# Side-chain requirements of a minibinder against a six-bladed beta-propeller

The target was a six-bladed beta-propeller from the FCB group of bacteria, and the sequence used may represent only one domain. Its binding site consisted mainly of beta-strands, with hydrophobic side chains bordered by charged ones.

Target sequence: MLFPLSIDAGPDGQIYVLDAGNARIQVFDAEGEYLTQWGHRGGGEDEFDFGLGLVPEDFAGSVAVDGEGYIYVAEVFNRRIAGFAP

Starting minibinder, 94 residues: MRQVLRLYVEVDDDGNLWLYPSEDGENVYAIERRDDELYVYVFDDGDDPEPIYESREEAEEELREMYEEETDELEKALLGALMIVLRNLDAFLQ

The two are predicted to dock like this:
């Protein structure tokens, strides 16, 4: 995990972390145990670009989870939002 | 995870945001900034849209109500994406 910029909780208490430095979303249970992750750096489908650099200020992004479990990921510097079904 | 949505955000010279589901598609939302107020536009099939919102908090509340009432899966996802844009509005304007 590198430069986590955003976190949100799912409807079942799962924790979604925007791991900006690694261009991915990581998911943990309510006890903090790793469950899954997805994403890698790129501009295509299932790829993310939250920035690049040596300090947190070089990155930007946000993750949100709605009450039905849909996950929204903002790539602020790429000016796009990706939505994922649970 | 299964990606079901991608929403593009463009910022015009006046700082207004235009949101669309494809690079060459029609806009589905716009966010206009006037003074200290926000006006959020939800476009449908050719009709002039709008609720008018006066603050970020009011826009988020109105969108949440629209989201909760919406039954179409894609339309709900689009409303969810719009709410995340509003949550991050200052960052998109940098």
């Amino acid at each position: 995990m590198l430069f986590p910029l955003s976190i949100d909780a799912g409807p079942d208490g799962q924790i979604y972390v925007l791991d900006a430095g690694n261009a991915r979303i990581q998911v943990f249970d309510a006890e903090g145990e790793y469950l899954t992750q997805w994403g890698h750096r790129g501009g295509g489908e299932d790829e993310f670009d939250f920035g690049l650099g040596l300090v947190p200020e070089d990155f930007a992004g946000s993750v949100a989870v709605d009450g039905e479990g849909y996950i929204y990921v903002a790539e602020v510097f790429n000016r796009r939002i990706a939505g994922f079904a649970p | 995870m299964r990606q079901v949505l991608r929403l593009y955000v463009e910022v015009d010279d006046d700082g207004n945001l235009w949101l669309y589901p494809s690079e060459d598609g029609e806009n589905v939302y716009a966010i206009e900034r006037r003074d200290d107020e926000l006006y959020v536009y939800v476009f449908d099939d050719g009709d002039d849209p709008e609720p008018i919102y006066e603050s970020r908090e009011e826009a988020e509340e109105e969108l949440r109500e629209m989201y909760e009432e919406e039954t179409d899966e894609l339309e709900k996802a689009l409303l969810g994406a719009l709410m995340i844009v509003l949550r991050n509005l200052d960052a998109f304007l940098q």

The binder's first strand paired with the target backbone from Arg79 to Ala85, while its second helix lay across target residues including Tyr70, Tyr72, Val76 and Ile81. All structures and binding effects described here were computed, not measured. Each variant was made from, and compared with, the best design so far, termed the incumbent.

## 1. Gln3Leu

The Gln3Leu form of the binder was predicted to grip the target more tightly. In the first strand, glutamine had rested against target Glu45 and Phe84 and hydrogen-bonded to the backbone of Asp46. Leucine gave up that bond but also reached target Ala82, and binder Arg6 gained a salt bridge to target Glu75. A nonpolar side chain probably suited this surface better, and the mutation was carried forward.

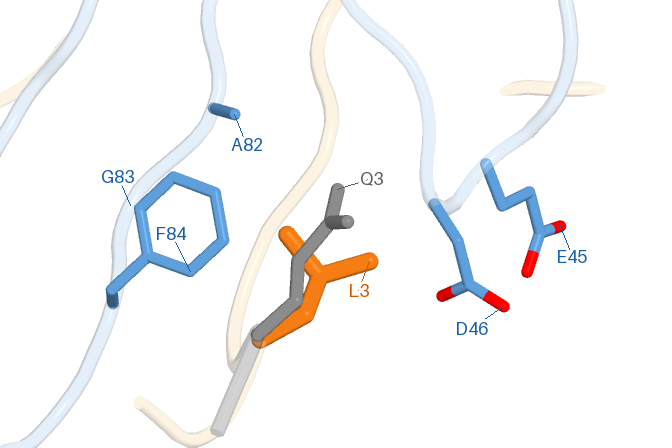
Gln3Leu beside target Glu45, Asp46, Ala82 and Phe84, with the old side chain gray, the new one orange and target residues blue. Each close-up shows one of several predicted models, with close polar atoms joined by dashes; only those that persist from model to model count as bonds in the text.

## 2. Leu7Arg and Tyr8Ser

For Leu7Arg with Tyr8Ser, the prediction was, in short, much worse binding. Binder Leu7 had paired with the backbone of target Ile81, and Tyr8 had lain against target Arg80. The variant could not be placed reliably on the target, so disruption of the strand pairing remained only a possible explanation.

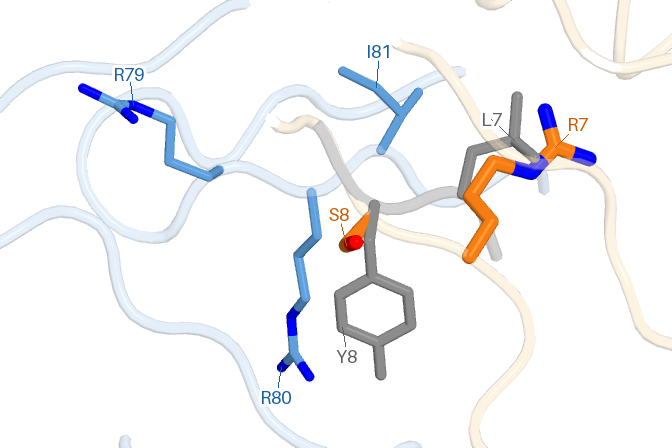
Leu7Arg and Tyr8Ser superimposed on the earlier design's pose, near target Arg79, Arg80 and Ile81.

## 3. Leu3Asn

Modelled binding after Leu3Asn was sharply reduced. Asparagine still touched target Phe84 and formed a hydrogen bond to the backbone of Gly83, but lost leucine's contacts with Glu45 and Ala82. As with glutamine, a hydrogen bond seemed a poor substitute for nonpolar packing here.

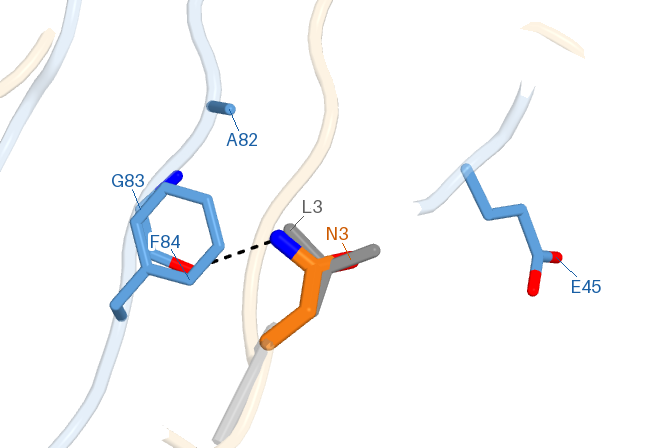
Leu3Asn with target Glu45, Ala82, Gly83 and Phe84.

## 4. Leu5Phe and Phe92Val

After Leu5Phe and Phe92Val, the binder was expected to show a large loss in affinity. Leu5 had paired with the backbone of target Gly83, while Phe92, on the second helix, had covered target Val76, Arg79 and Ile81. No dependable model of the complex emerged. Crowding at the strand and lost coverage at the helix were both plausible.

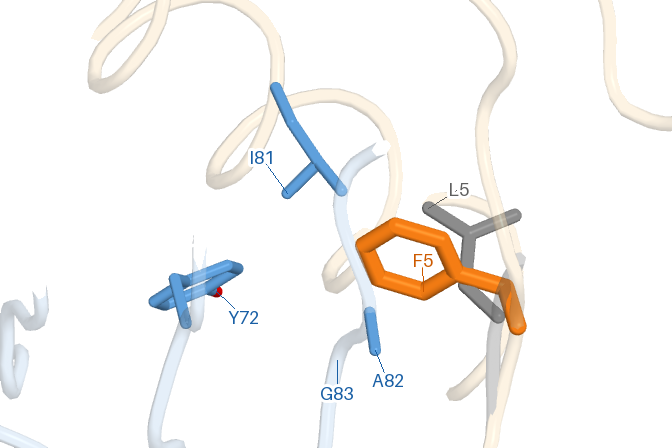
Leu5Phe near target Tyr72, Ile81, Ala82 and Gly83.

## 5. Val9Ser and Val85Phe

The binder bearing Val9Ser and Val85Phe was predicted to hold the target less tightly. Serine preserved the strand pairing with target Arg79 but replaced valine's packing with a hydrogen bond to that residue's backbone. On the helix, Phe85 touched target Ile81 as valine had. Either lost packing or the bulkier ring could have been responsible.

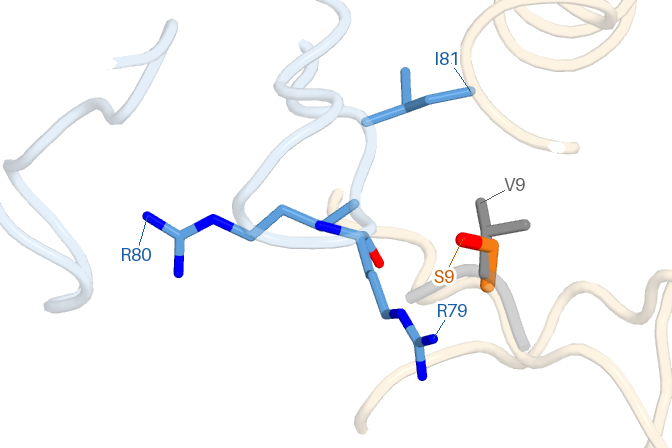
Val9Ser alongside target Arg79, Arg80 and Ile81.

## 6. Phe92Gln

In brief, Phe92Gln was computed to worsen binding. The ring had lain against target Val76, Arg79 and Ile81, whereas glutamine found no lasting partner. Binder Val9 and Val11 also ceased packing against target Arg79. This single mutation suggested that the end of the helix needed a hydrophobic anchor.

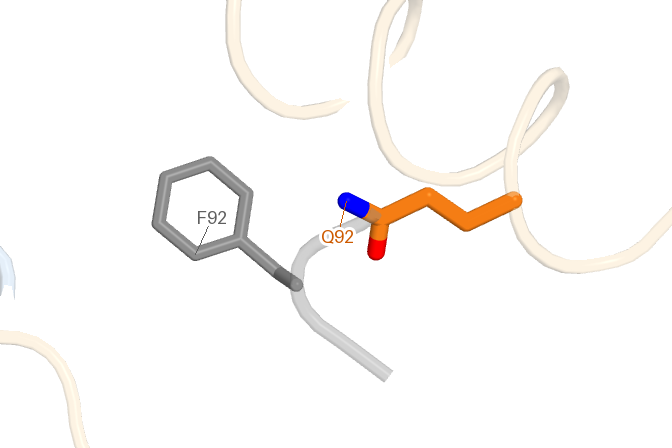
Phe92Gln with the old binder superimposed on the new pose and no target residue near enough to draw.

## 7. Ala81Ile and Val85Leu

Predicted binding after Ala81Ile and Val85Leu improved. Both helix positions had touched only target Ile81. Leu85 kept that contact, while the binder's new Ile81 also extended to target Tyr72 and Ala82. Fuller packing of this hydrophobic surface was a likely explanation, although neither mutation was tested alone. Both entered the incumbent.

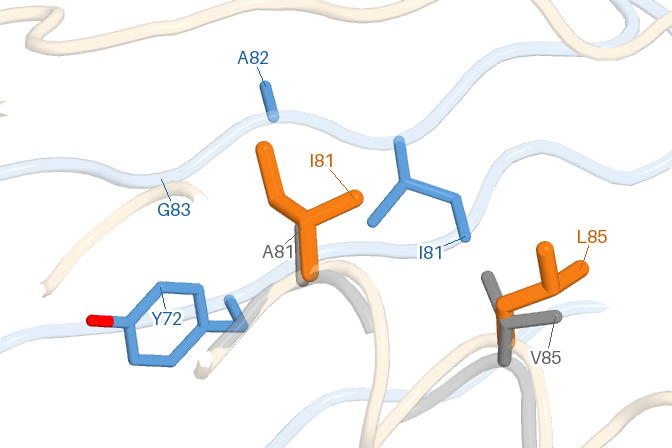
Ala81Ile and Val85Leu facing target Tyr72, Ile81, Ala82 and Gly83.

## 8. Leu7Ala

After Leu7Ala, computed affinity was roughly level with that of the incumbent. Both residues met target Ile81 through a backbone hydrogen bond alone, which probably explained why the side chain could be shortened. The incumbent kept leucine.

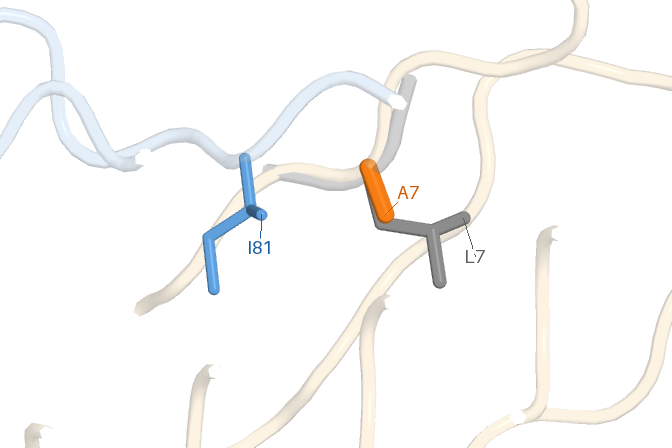
Leu7Ala opposite target Ile81.

## 9. Met1Gln and Leu7Phe

The Met1Gln and Leu7Phe variant was modelled as gripping far less tightly. The binder's terminal methionine had nestled against target Trp38, Ile71, Phe84 and Pro86, of which glutamine retained only Trp38 and Phe84. Phe7 preserved the backbone pairing. A polar amide probably fitted the hydrophobic cluster poorly, though a cost from the new ring could not be excluded.

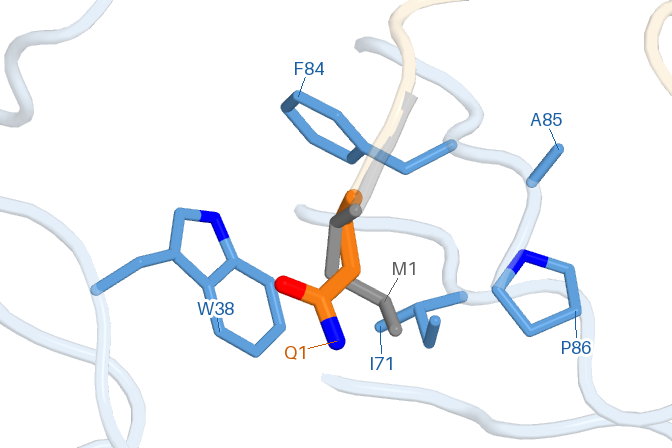
Met1Gln among target Trp38, Ile71, Phe84 and Pro86.

## 10. Arg2Asn and Arg6Ile

The verdict on Arg2Asn with Arg6Ile was much worse predicted binding. Asn2 kept the backbone bond to target Ala85 without arginine's packing there. Ile6 still touched target Glu45, Arg80 and Ala82 but lost the hydrogen bond to the Glu45 backbone. Removing positive charges near an acidic target may have outweighed any relief of repulsion from target Arg80.

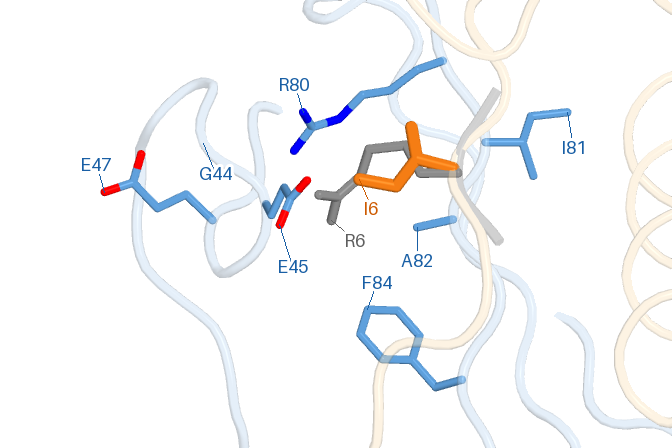
Arg6Ile near target Glu45, Glu47, Arg80 and Ala82.

## 11. Arg2Ile and Ala91Ile

Binding after Arg2Ile and Ala91Ile was predicted to fall steeply. Ile2 remained paired with target Ala85 but no longer packed against it. On the helix, Ile91 touched target Val76 as alanine had, while neighbouring Phe92 lost its backbone hydrogen bond to target Arg79. The lost charge, or a beta-branched residue ill suited to a helix, might have contributed.

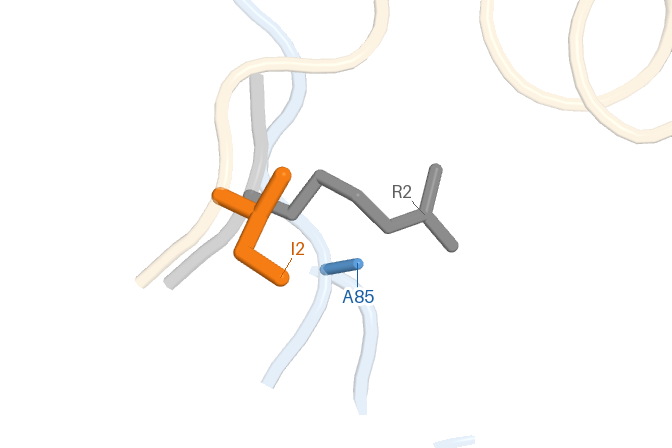
Arg2Ile next to target Ala85.

## 12. Gly80Ala and Ile81Tyr

With Gly80Ala and Ile81Tyr, the binder showed a large computed loss in affinity. Ala80 met target Tyr72, which glycine had only grazed. Tyr81 exchanged contact with target Ala82 for a hydrogen bond to the Gly83 backbone. Binder Tyr67 lost its hold on target Tyr72, and Phe92 on target Ile81, suggesting that the added bulk disturbed the seating of the helices.

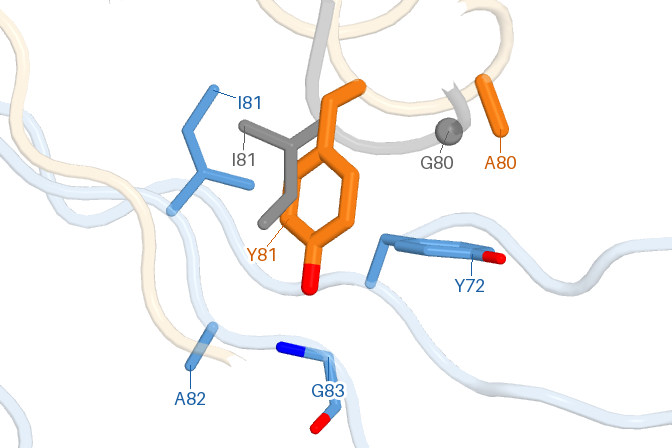
Ile81Tyr and Gly80Ala with target Tyr72, Ile81, Ala82 and Gly83.

## 13. Glu73Asp and Phe92Met

The form carrying Glu73Asp and Phe92Met was expected to grip much more weakly. On the second helix, Asp73 preserved the hydrogen bond and packing with target Tyr70 and also touched Ala85. Met92 held none of the ring's contacts with target Ala74, Val76, Arg79 and Ile81. This resembled Phe92Gln and hinted that ring shape mattered as well as hydrophobicity, although Asp73 may have shared the cost.

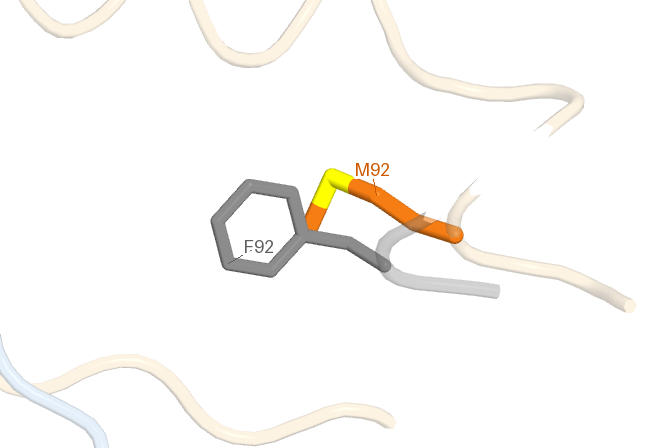
Phe92Met with the old binder overlaid on the new pose and no target residue close enough to show.

## 14. Val9Ile

For Val9Ile, the prediction amounted to little change in binding. Isoleucine kept valine's strand pairing and its contacts with target Arg79 and Ile81, adding packing against Arg80 and a further hydrogen bond to Arg79. These additions brought no evident benefit, and valine stayed.

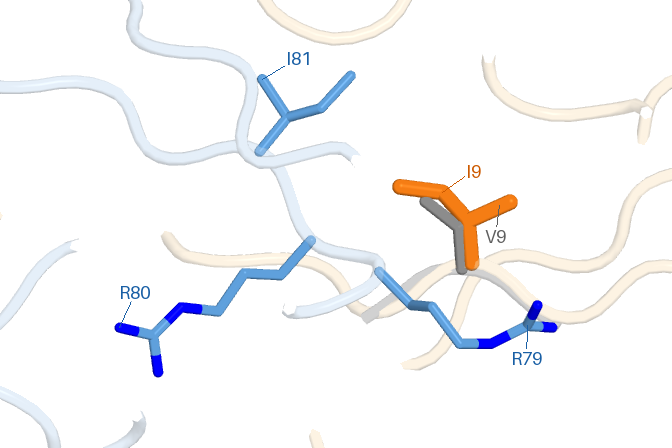
Val9Ile beside target Arg79, Arg80 and Ile81.

## 15. Ile84Leu and Ala91Leu

Modelled binding after Ile84Leu and Ala91Leu improved. Leu84 remained against target Tyr72 but traded target Ile81 for Val73 and Ala74. Leu91 touched target Val76, as alanine had, and binder Lys76 gained a salt bridge to target Glu68. Leucine's shape and its compatibility with helices may have seated the second helix better. The pair was carried forward, their separate contributions unresolved.

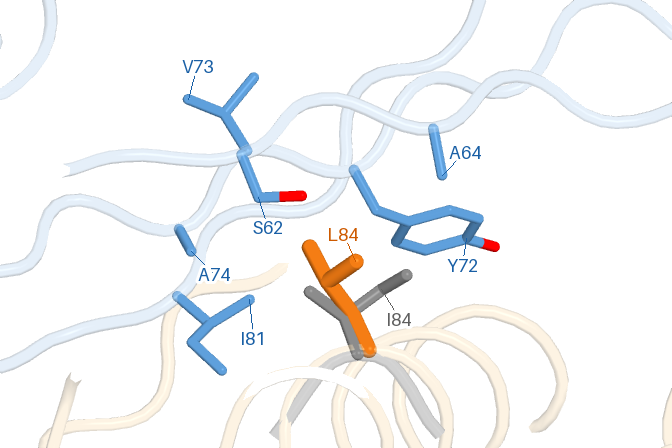
Ile84Leu over target Tyr72, Val73, Ala74 and Ile81.

## 16. Tyr8Asn and Ala77Leu

After Tyr8Asn and Ala77Leu, expected affinity lay far below the incumbent's. Asn8 scarcely reached target Arg80, against which tyrosine had rested. On the helix, Leu77 engaged target Tyr70, Tyr72 and Gly83 where alanine had merely brushed Tyr72, but binder Tyr67 lost its hydrogen bond and packing with that tyrosine. The new contacts may have displaced more useful ones, or the missing ring may have mattered.

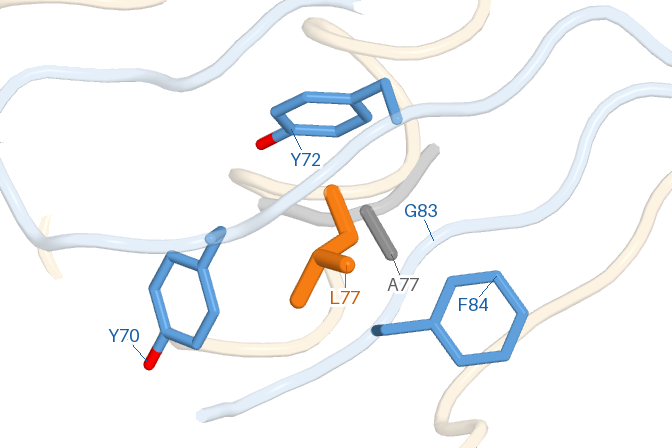
Ala77Leu near target Tyr70, Tyr72, Gly83 and Phe84.

## 17. Arg6Leu and Glu73Trp

The Arg6Leu and Glu73Trp binder was predicted to hold the target far less tightly. Leu6 still touched target Arg80 and Ala82 but forfeited the salt bridge to Glu75 and the hydrogen bond to the Glu45 backbone. Trp73 lay against target Tyr70 without glutamate's hydrogen bond. Packing alone apparently could not replace these polar interactions.

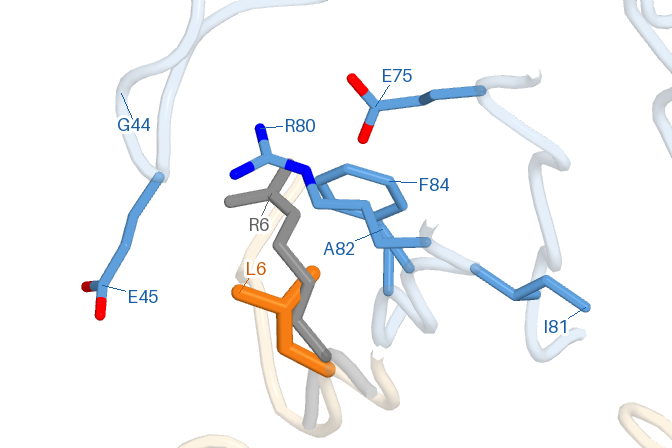
Arg6Leu with target Glu45, Glu75, Arg80 and Ala82.

## 18. Arg2Asn and Arg6Ile

Put briefly, Arg2Asn with Arg6Ile, now made on the newer incumbent, again gave much worse predicted binding. Asn2 maintained the backbone pairing with target Ala85. Ile6 packed against target Glu45, Arg80 and Ala82 but lacked arginine's polar links to Glu45 and Glu75. The pattern implicated Arg6, although it was never mutated alone.

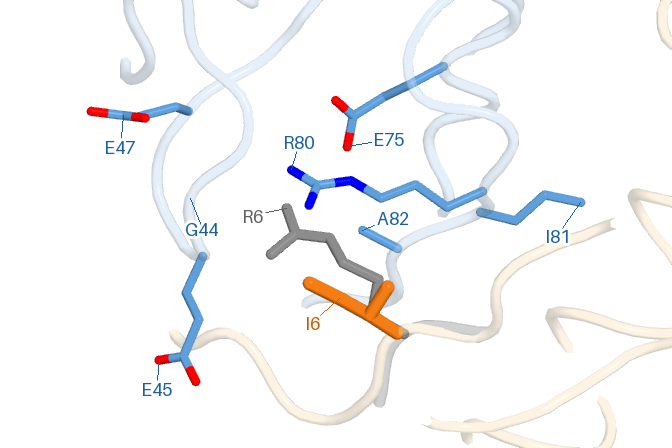
Arg6Ile among target Glu45, Glu47, Glu75, Arg80 and Ala82.

## 19. Leu5Met and Leu7Ala

Computed binding after Leu5Met and Leu7Ala was reduced. The backbone bonds to target Gly83 and Ile81 both persisted, so the contacts did not explain the decline. Because Leu7Ala alone had been roughly neutral in an earlier incumbent, Leu5Met was the likelier cause. Neither was retained.

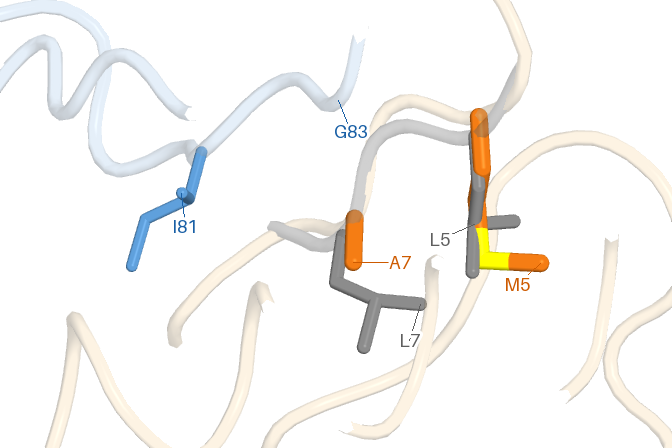
Leu5Met and Leu7Ala opposite target Gly83 and Ile81.

## The resulting design and the target's preferences

The best design overall was variant 15, which combined Gln3Leu, Ala81Ile, Ile84Leu, Val85Leu and Ala91Leu. It was predicted to bind far better than the starting design, and its interface was modelled with confidence.

Final sequence: MRLVLRLYVEVDDDGNLWLYPSEDGENVYAIERRDDELYVYVFDDGDDPEPIYESREEAEEELREMYEEETDELEKALLGILMLLLRNLDLFLQ

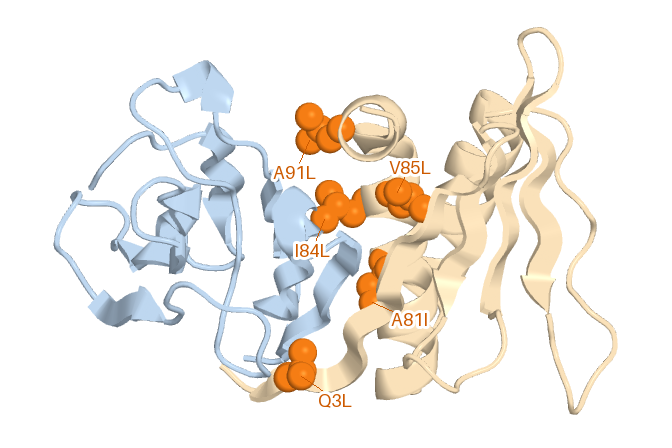
The whole final complex, with the target pale blue, the binder pale orange and side chains that differ from the start as orange spheres.

The predictions favored a strand paired along target Arg79 to Ala85, with methionine at binder position 1 and leucine at position 3 against the nonpolar surface around target Phe84. Arginine suited position 6, where it reached target Glu45 and Glu75. Binder Arg2, Leu5 and Tyr8 were also best retained, although the evidence for these, as for Met1 and Arg6, came from paired mutations. Position 7 tolerated alanine, and position 9 isoleucine.

On the second helix, the predictions favored isoleucine at position 81 and leucines at 84, 85 and 91, covering target Tyr72, Ala74, Val76 and Ile81, with phenylalanine at 92 as an anchor. Binder Tyr67, Glu73, Lys76 and Asn88 supplied polar contacts around this core. The changes to avoid were polar residues at positions 1, 3 and 92, removal of the strand's arginines or the Phe92 ring and, more tentatively, extra bulk at 77 or 80 or a ring at 81, which accompanied the separation of binder Tyr67 from target Tyr72.